User: The target is a nuclear transport factor 2 family protein from Prauserella.

Target sequence: MREKRIWEVSMSGHFLAERALCTLENTGFQRGCESDFYAPYLDLLAPDISLEFGIPSGTPLQRSIRGKAAVEEFFVSGLHELFEELRVDGSVEFVGGRDKVAILGRESYRIRANGHRVEGKAFAVILEFADGLLVRDRRIKEMMEFVDAHRALSEGK

Starting binder: PSLEERLEEVLEEFEERLDELDTEDINPGVIKAAQFVINFQYDMAIDEGVTEQDIEDLAESVESAIEFLKEVKEQ

Predicted structure:
């Protein structure tokens, strides 16, 4: 009898094997593993997904990113161009209902533009679903240091 | 057990509690979003070196996720 492949054993077994390959030398937030790390989120995206950031204009972080391909490109490559060492600080809270969930917490990261680390920054991520697919992702975050870093660079021109 | 093994036990408990929930009436996207967030927190702790605080934090996040899913079922 032929030995079952990892992905035929279970969905969790397949998922863990892929994550193990990406975490041997790289974390999910390191360059080269973003596609595998974000795959569970990216698989939820509706074709007309709207990803929105509630921040001031004038930074390289787009306030509105529309469409599955553009959102995929942001998480696979764009995110690491702006941030390093992103993590959750403390616990997260889940609230909401059948088709809308808010995730609340605090985060830390390094701002790539100036190398500064920030910690304990509040965030709210509001996810809206239709027909089991993610149609809207709204991110409201304390990002003043990130905004200030990019405004300082712009003014220095 | 090591700190990494203890953190993994928290993630395993989350998965066990998800399996025990009757999630048939819950939007599968909502469940997958919760799984993604919990796994995100777990993976970042593993990458940076697990602390005692990481274990407590992940356990608290798991409690919030499970309580949320139970509340969604009641709607």
């Amino acid at each position: 009898m032929r030995e079952k492949r990892i992905w035929e054993v279970s969905m969790s077994g397949h998922f863990l094997a892929e994550r193990a390959l990406c975490t041997l030398e790289n974390t999910g937030f390191q360059r080269g593993c973003e596609s595998d790390f974000y795959a569970p989120y990216l698989d939820l995206l509706a074709p007309d997904i709207s990803l929105e950031f509630g921040i001031p204009s004038g930074t390289p972080l787009q306030r509105s990113i529309r469409g599955k391909a553009a959102v995929e490109e942001f998480f696979v490559s764009g995110l690491h161009e702006l941030f390093e060492e992103l993590r959750v600080d403390g616990s997260v809270e889940f609230v909401g209902g059948r088709d809308k969930v808010a995730i609340l917490g605090r985060e830390s990261y390094r701002i790539r533009a100036n190398g500064h680390r920030v910690e304990g920054k509040a965030f709210a991520v509001i996810l809206e679903f239709a027909d089991g697919l993610l149609v809207r992702d709204r991110r409201i975050k304390e990002m003043m240091e990130f905004v200030d870093a990019h405004r300082a660079l712009s003014e220095g021109k | 057990p090591s700190l990494e093994e203890r953190l993994e036990e928290v993630l395993e408990e989350f998965e066990e509690r998800l399996d025990e929930l009757d999630t048939e009436d819950i939007n599968p996207g909502v469940i997958k979003a919760a799984q993604f967030v919990i796994n995100f927190q777990y993976d970042m702790a593993i990458d940076e070196g697990v602390t005692e605080q990481d274990i407590e934090d992940l356990a608290e996040s798991v409690e919030s996720a499970i309580e949320f899913l139970k509340e969604v079922k009641e709607q």

Structures and binding effects here are model predictions, so experiments might show otherwise.

The first mutant carries D43->R, E60->Q and F68->V. Binder D43 touches target F37, E60 touches target S91, and F68 lies across target F94, V95, G96 and V101. Do these mutations weaken binding?

Expert: Yes, predicted binding is far weaker, so the starting design remains the reference. Q60 keeps its contact, but V68 no longer reaches target V101, and R43 comes close to target R19. Lost nonpolar contact and repulsion between positive charges may both contribute.

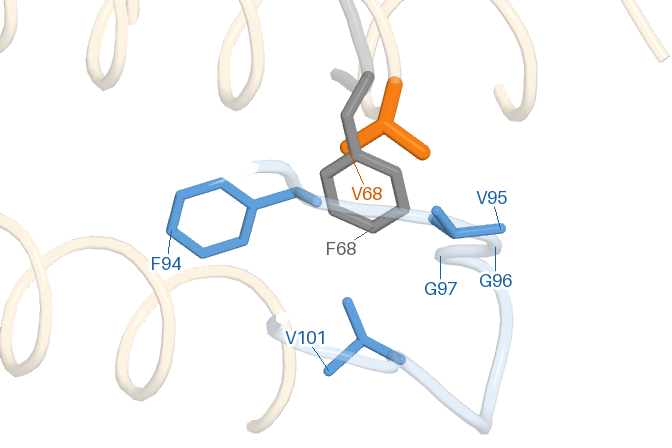
F68->V beside target F94, V95, G96 and V101, with the old side chain gray, the new one orange and target residues blue. The close-ups each come from a single predicted structure, whose polar contacts are dashed; the text goes by what most predictions agree on, which may be fewer bonds.

User: Binder A34 and I38 rest on target F94, and E48 forms a salt bridge with target R87. Sort A34->V, I38->F and E48->Y into a bin: stronger, weaker or no change.

Expert: Weaker, by prediction, and the reference stays. V34 and F38 still meet target F94, but Y48 gives up the salt bridge and only grazes target E85. Losing that charge pair is a plausible cost.

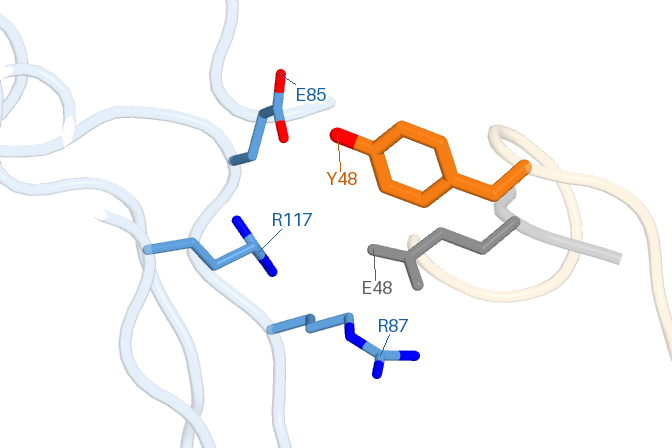
E48->Y near target E85, R87 and R117.

User: Binder D43 touches target F37, M44 sits against target F29, F37 and R87, and E60 touches target S91. Would D43->K, M44->Q and E60->R make a stronger or weaker candidate?

Expert: Stronger, the predictions suggest, and this becomes the reference. K43 and R60 keep the old partners. Q44, in the binder's second helix, lies against target R87 and V88 and hydrogen-bonds to the V88 backbone. An amide may suit this exposed backbone better than methionine, though the three mutations share the credit.

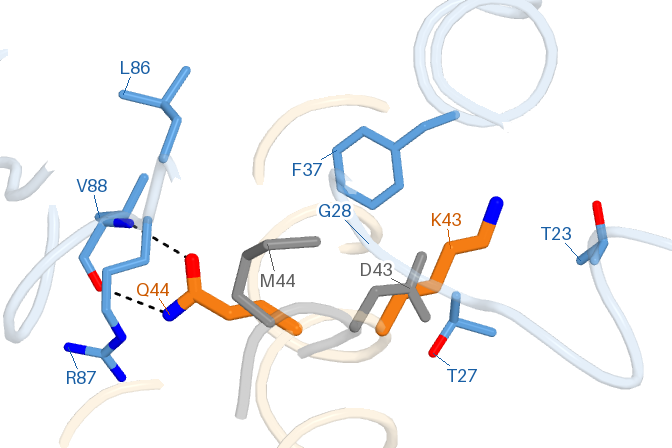
M44->Q and D43->K with target F37, R87 and V88.

User: Binder F40 contacts target F37, Y38 and V88, Q44 bonds to target V88, and F68 covers target F94 to G96 and V101. Do F40->Y, Q44->S and F68->W improve binding, or are they a liability?

Expert: They are a large predicted liability and are dropped. Y40 adds target F29, S44 keeps the backbone bond, and W68 gains one to target G96. Yet the binder shifts, and its V30 and A33 lose contact with target D99 and F129. The larger rings may not fit the original arrangement.

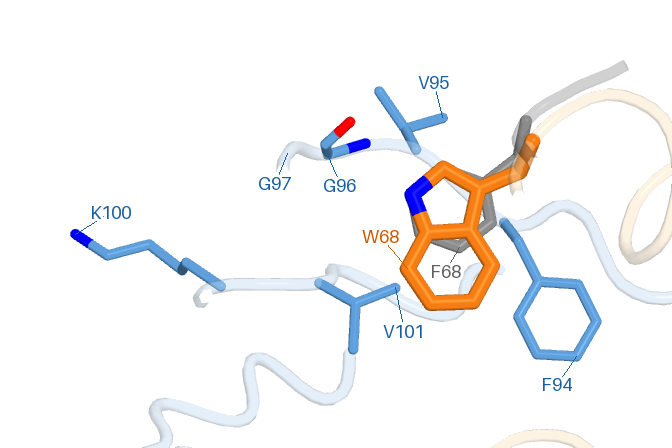
F68->W beside target F94 to G97 and V101.

User: Binder E8 and D19, in the first helix, have no steady target partner, while A33 touches target F129. Do E8->L, D19->E and A33->I weaken binding?

Expert: No, the model predicts a stronger binder, which becomes the reference. I33 reaches target L44 and L127 as well as F129. L8 only brushes the target, and E19 has no steady contact. Filling that hydrophobic patch is the likeliest explanation, although I33 is not tested alone.

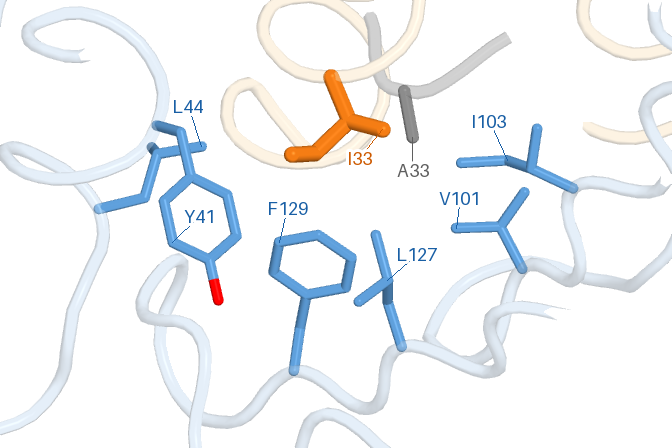
A33->I among target L44, L127 and F129.

User: Binder Q35 has no steady partner, D57 touches target G90, and S64 hydrogen-bonds to the backbone of target F94. Which bin fits Q35->F, D57->H and S64->D: stronger, weaker or no change?

Expert: Weaker in the predictions, so none is kept. F35 finds target W7 and M11, and H57 stays on G90. D64 keeps the backbone bond but puts a negative charge beside target E93, which may outweigh the added contacts.

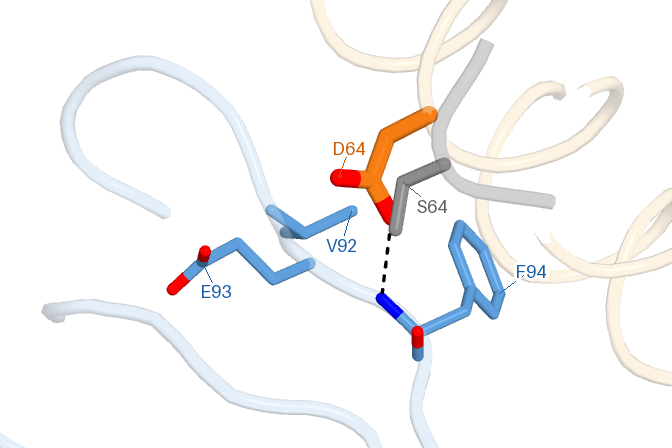
S64->D next to target V92, E93 and F94.

User: Binder K43 touches target F37, D47 touches target L24, and F68 covers target F94 to G96 and V101. Is the mutant with K43->E, D47->N and F68->M a stronger or weaker candidate?

Expert: Neither; its predicted binding is about equivalent, and the reference stands. E43 hardly reaches target F37, N47 moves to target T23, and M68 keeps target F94 to G96 but loses V101. Neither a positive charge at 43 nor a ring at 68 appears essential.

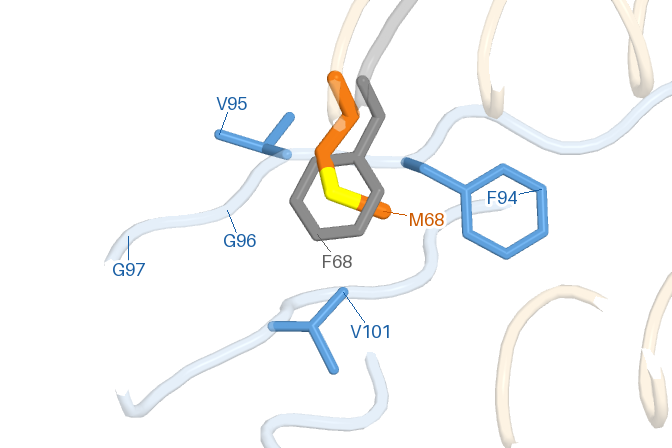
F68->M beside target F94, V95, G96 and V101.

User: Binder Y42 grazes target A17, S61 bonds to the backbone of target V92, and F68 still spans target F94 to G96 and V101. Are Y42->F, S61->W and F68->L an improvement or a liability?

Expert: A large liability, as modelled, so they are discarded. F42 meets target A20, and L68 retains all of F68's partners. W61 lies on target G90 to V92 without the hydrogen bond, and the binder moves. Tryptophan may be too bulky where the third helix runs close to the target's strand.

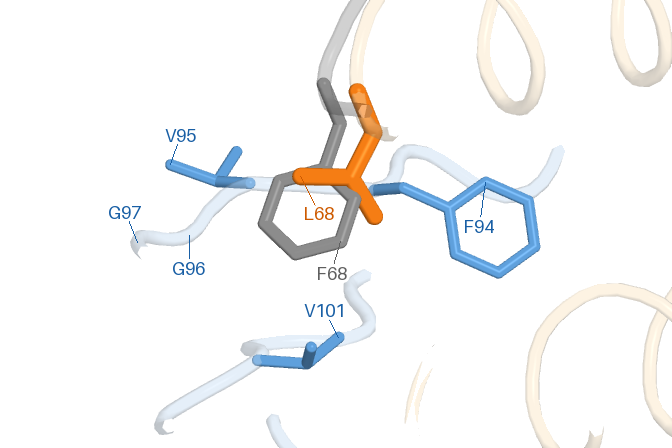
F68->L beside target F94, V95, G96 and V101.

User: Binder Q35 lacks a steady partner, F40 touches target F37 and V88, and V72 touches target G97 and R98. Do Q35->E, F40->I and V72->R weaken binding?

Expert: Yes, weaker binding is predicted, and the reference is unchanged. E35 finds no partner, I40 loses target V88, and R72 bonds to the backbone of target G97 and R98 as the binder shifts. An arginine beside target R98 could be unfavorable, but the contacts don't settle the cause.

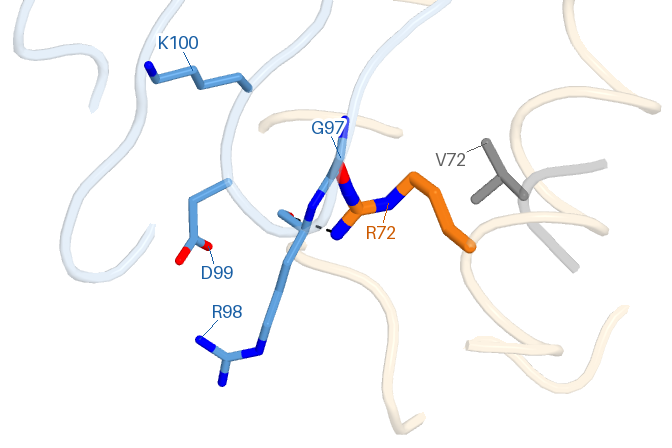
V72->R near target G97, R98 and D99.

User: Binder I31 and E71 have no steady contacts, and A34 only just reaches target F94. Sort I31->V, A34->V and E71->F: stronger, weaker or no change?

Expert: Stronger by prediction, making this the reference. V34 sits against target F94, binder I38 regains that ring, and binder Y42 picks up target L16. V31 has no steady contact, and F71 skims target G96. Better packing around F94 may help, but A34->V also appears in an earlier, weaker mutant, so it is no guarantee.

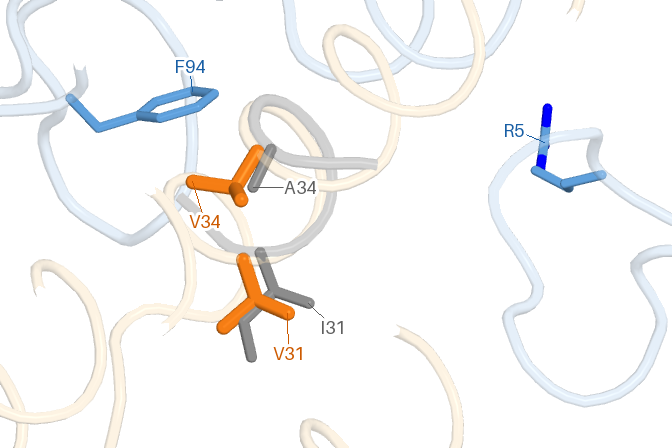
A34->V and I31->V with target R5 and F94.

User: Binder F36 contacts target Y38, P40 and Y41, K43 touches target F37, and A65 touches target F94. Would F36->L, K43->L and A65->V give a stronger or weaker candidate?

Expert: Far weaker, the model suggests, so the reference holds. L36 loses target Y38 and P40, touching F37 and Y41 instead. L43 adds target L16, and V65 stays on F94. The binder shifts, pulling its I38 off that ring. Losing the aromatic packing at 36 or crowding at 65 could be responsible.

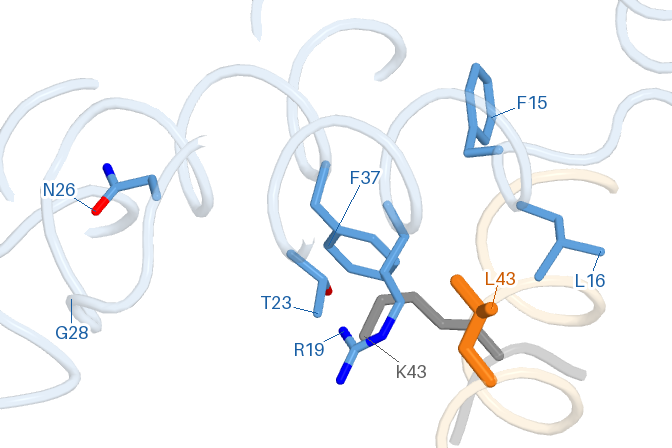
K43->L near target L16, R19 and F37.

User: Binder Q35 now touches target W7, Q44 lies on target R87 and V88 with its backbone bond, and D57 touches target G90. Do Q35->N, Q44->E and D57->T help, or are they a liability?

Expert: They are a predicted liability and are not kept. N35 loses target W7, T57 adds target S91, and the binder shifts. E44 still bonds to target V88 but no longer rests against it. The neutral amide may suit this site better, even with target R87 nearby.

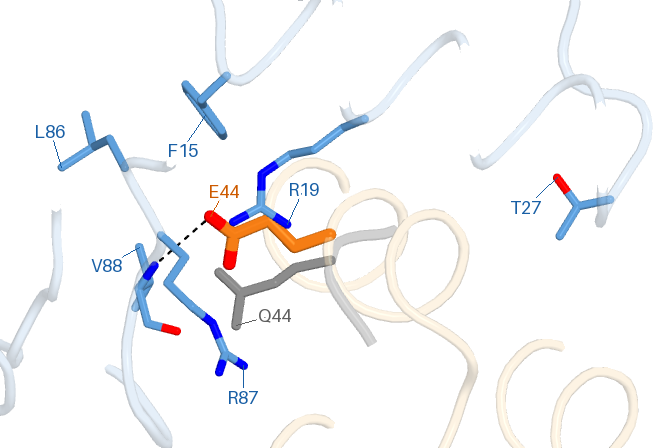
Q44->E near target L86, R87 and V88.

User: Binder Q44 bonds to target V88, D47 touches target T23, and D57 touches target G90. Do Q44->R, D47->E and D57->K weaken binding?

Expert: Yes, the prediction is weaker, and the reference stays. R44 bonds to the backbone of target L86 instead of V88 and lies against the positively charged R87, which may be costly. E47 only brushes target G28, while K57 remains on G90.

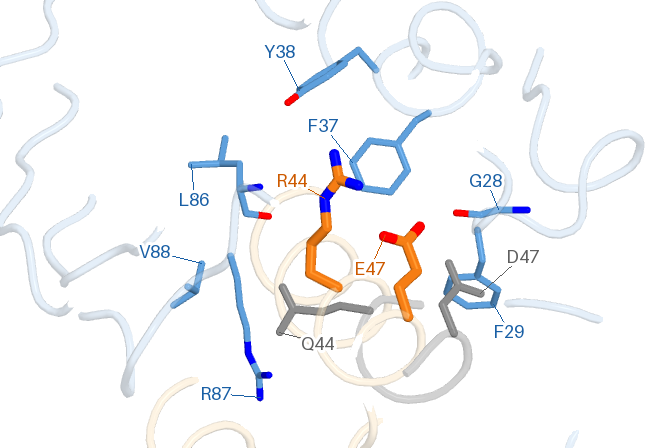
Q44->R and D47->E with target G28, L86, R87 and V88.

User: Binder Q35 touches target W7, F40 touches target F37 and V88, and D47 touches target T23. Where do Q35->A, F40->A and D47->A belong: stronger, weaker or no change?

Expert: Essentially no predicted change, so the reference is retained. A35 loses target W7, A40 keeps only target F37, and A47 touches target N26. All three original side chains seem dispensable, even the ring at 40, so lost contact alone probably doesn't explain the weaker I40 mutant.

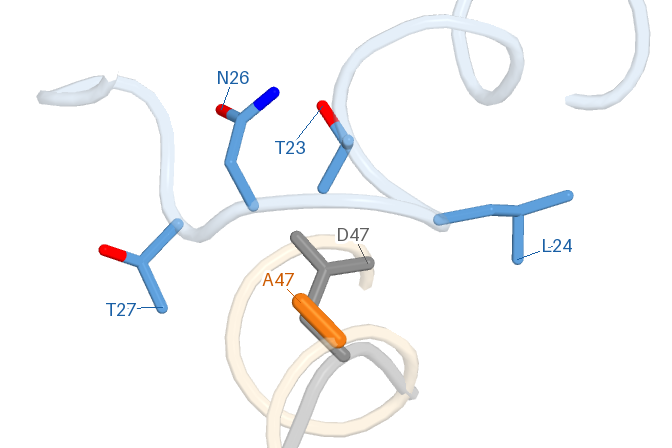
D47->A near target T23, N26 and T27.

User: Binder E15 touches target V9 and bonds to S12, K32 touches target L44, and Q35 touches target W7. Do E15->Y, K32->R and Q35->P make a stronger or weaker candidate?

Expert: Neither; it looks equivalent in the predictions and is not adopted. Y15 moves to target G13 and L16, R32 keeps L44, and P35 loses W7. Proline often strains a helix, and the binder does shift, but new contacts from binder I33 to target Y41 and from K43 to target L24 may compensate.

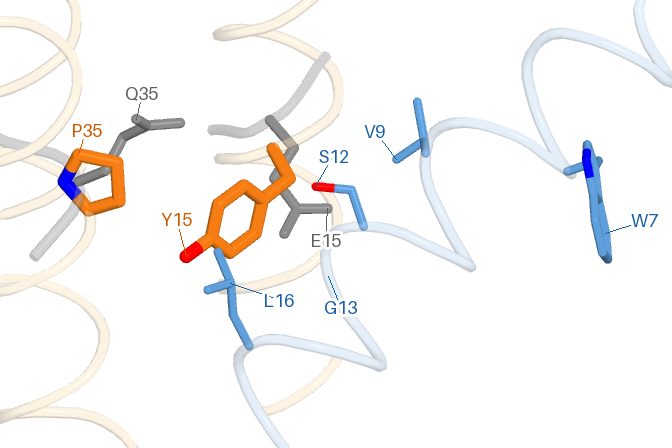
E15->Y and Q35->P with target W7, V9, S12, G13 and L16.

User: Binder N27, in a loop, bonds to target D99, V37 touches target F94 and I103, and F68 covers target F94 to G96 and V101. Are N27->Q, V37->I and F68->Y an improvement or a liability?

Expert: Neither; they are predicted to be about neutral, and the reference stands. All three keep their partners, while Q27 and Y68 add backbone bonds to target G132 and G97, respectively. Such bonds may gain little if they merely replace bonds to water.

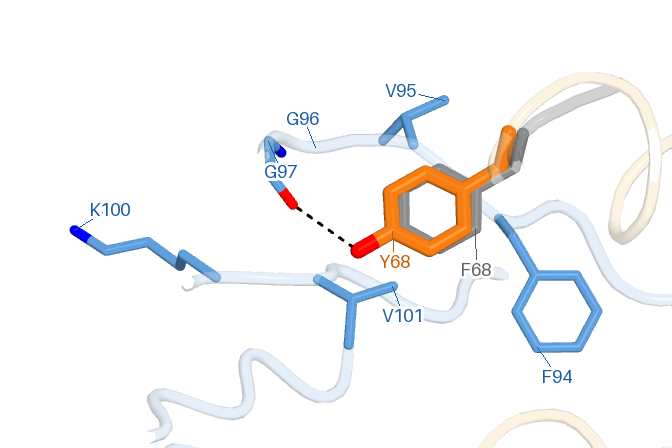
F68->Y beside target F94 to G97 and V101.

User: Binder L11 has no steady contact, E48 pairs with target R87, and D57 touches target G90. Do L11->T, E48->D and D57->T weaken binding?

Expert: No, predicted binding is about unchanged, as is the reference. T11 has no steady partner, T57 adds target S91, and D48 preserves the salt bridge, suggesting either acid can serve. Since T57 is tolerated here, the earlier loss with it more likely involves N35 or E44.

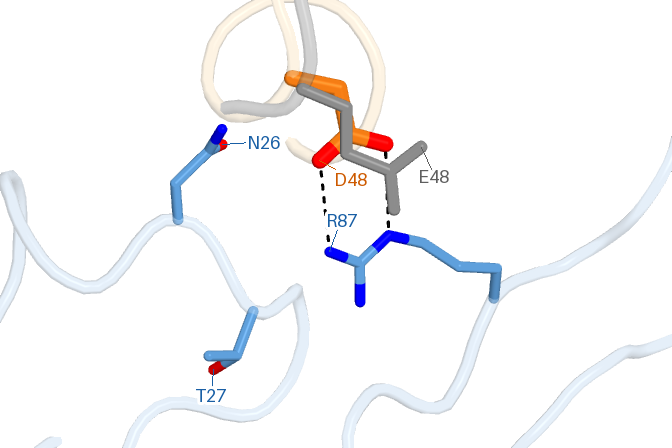
E48->D with target N26, T27 and R87.

User: Binder E12 has no steady contact, N27 bonds to target D99, and F68 spans target F94 to G96 and V101. Sort E12->D, N27->S and F68->Y: stronger, weaker or no change?

Expert: No real change is predicted, so the reference stays. D12 has no steady partner, and Y68 again bonds to target G97. S27 loses the bond to target D99 and only grazes R98 and G132, so that bond seems expendable.

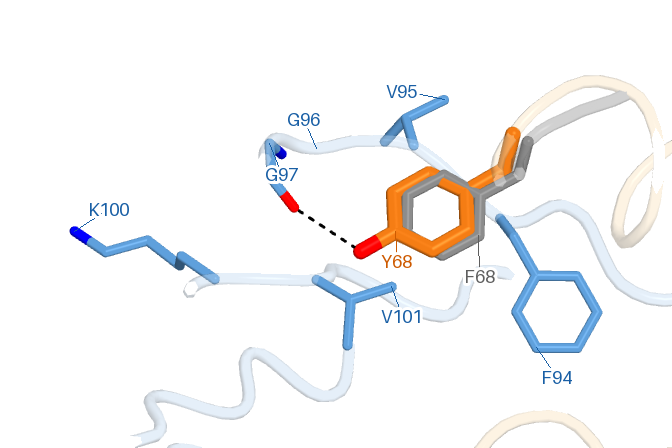
F68->Y with target F94, V95, G96, G97 and V101.

User: Which design is best overall, and what does this target want?

Expert: The best combines E8->L, D19->E, I31->V, A33->I, A34->V, D43->K, M44->Q, E60->R and E71->F. It is predicted to bind far better than the start, with a confidently modelled interface.

Final binder: PSLEERLLEVLEEFEERLEELDTEDINPGVVKIVQFVINFQYKQAIDEGVTEQDIEDLARSVESAIEFLKFVKEQ

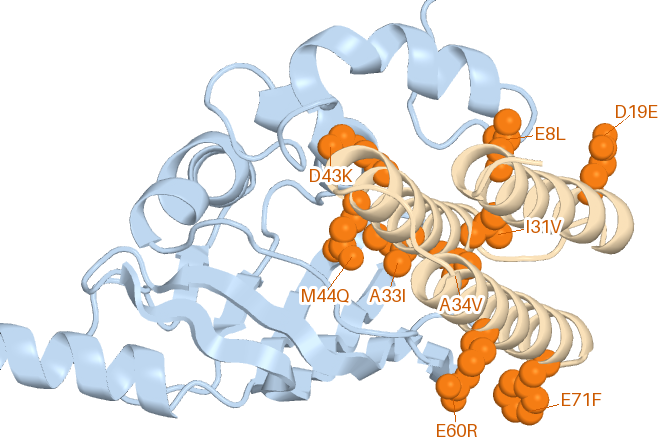
The whole final complex, with the target pale blue, the binder pale orange and side chains that differ from the start as orange spheres.

The predictions favor a hydrophobic face on the binder's second and third helices, though every mutation comes in a group, so individual preferences are inferences. Binder V34, V37, I38, A65 and F68 surround target F94, I33 fills the patch at target L44, L127 and F129, and F36 meets target Y38, P40 and Y41. Position 68 appears to accept phenylalanine, tyrosine or methionine, whereas valine, leucine and tryptophan occur only in mutants with much weaker predicted binding.

Around that core, the predictions favor polar side chains that bond to the target's backbone: binder Q41 to G90, Q44 to V88, S61 to V92 and S64 to F94. They also favor an acid at binder 48, facing target R87. Binder positions 27, 35, 40 and 47 tolerate some smaller residues.

The predictions argue against bulk at binder 61 or 65, leucine at 36, replacing the glutamine at 44, and like charges brought together, as with binder R43 near target R19 or binder D64 beside target E93.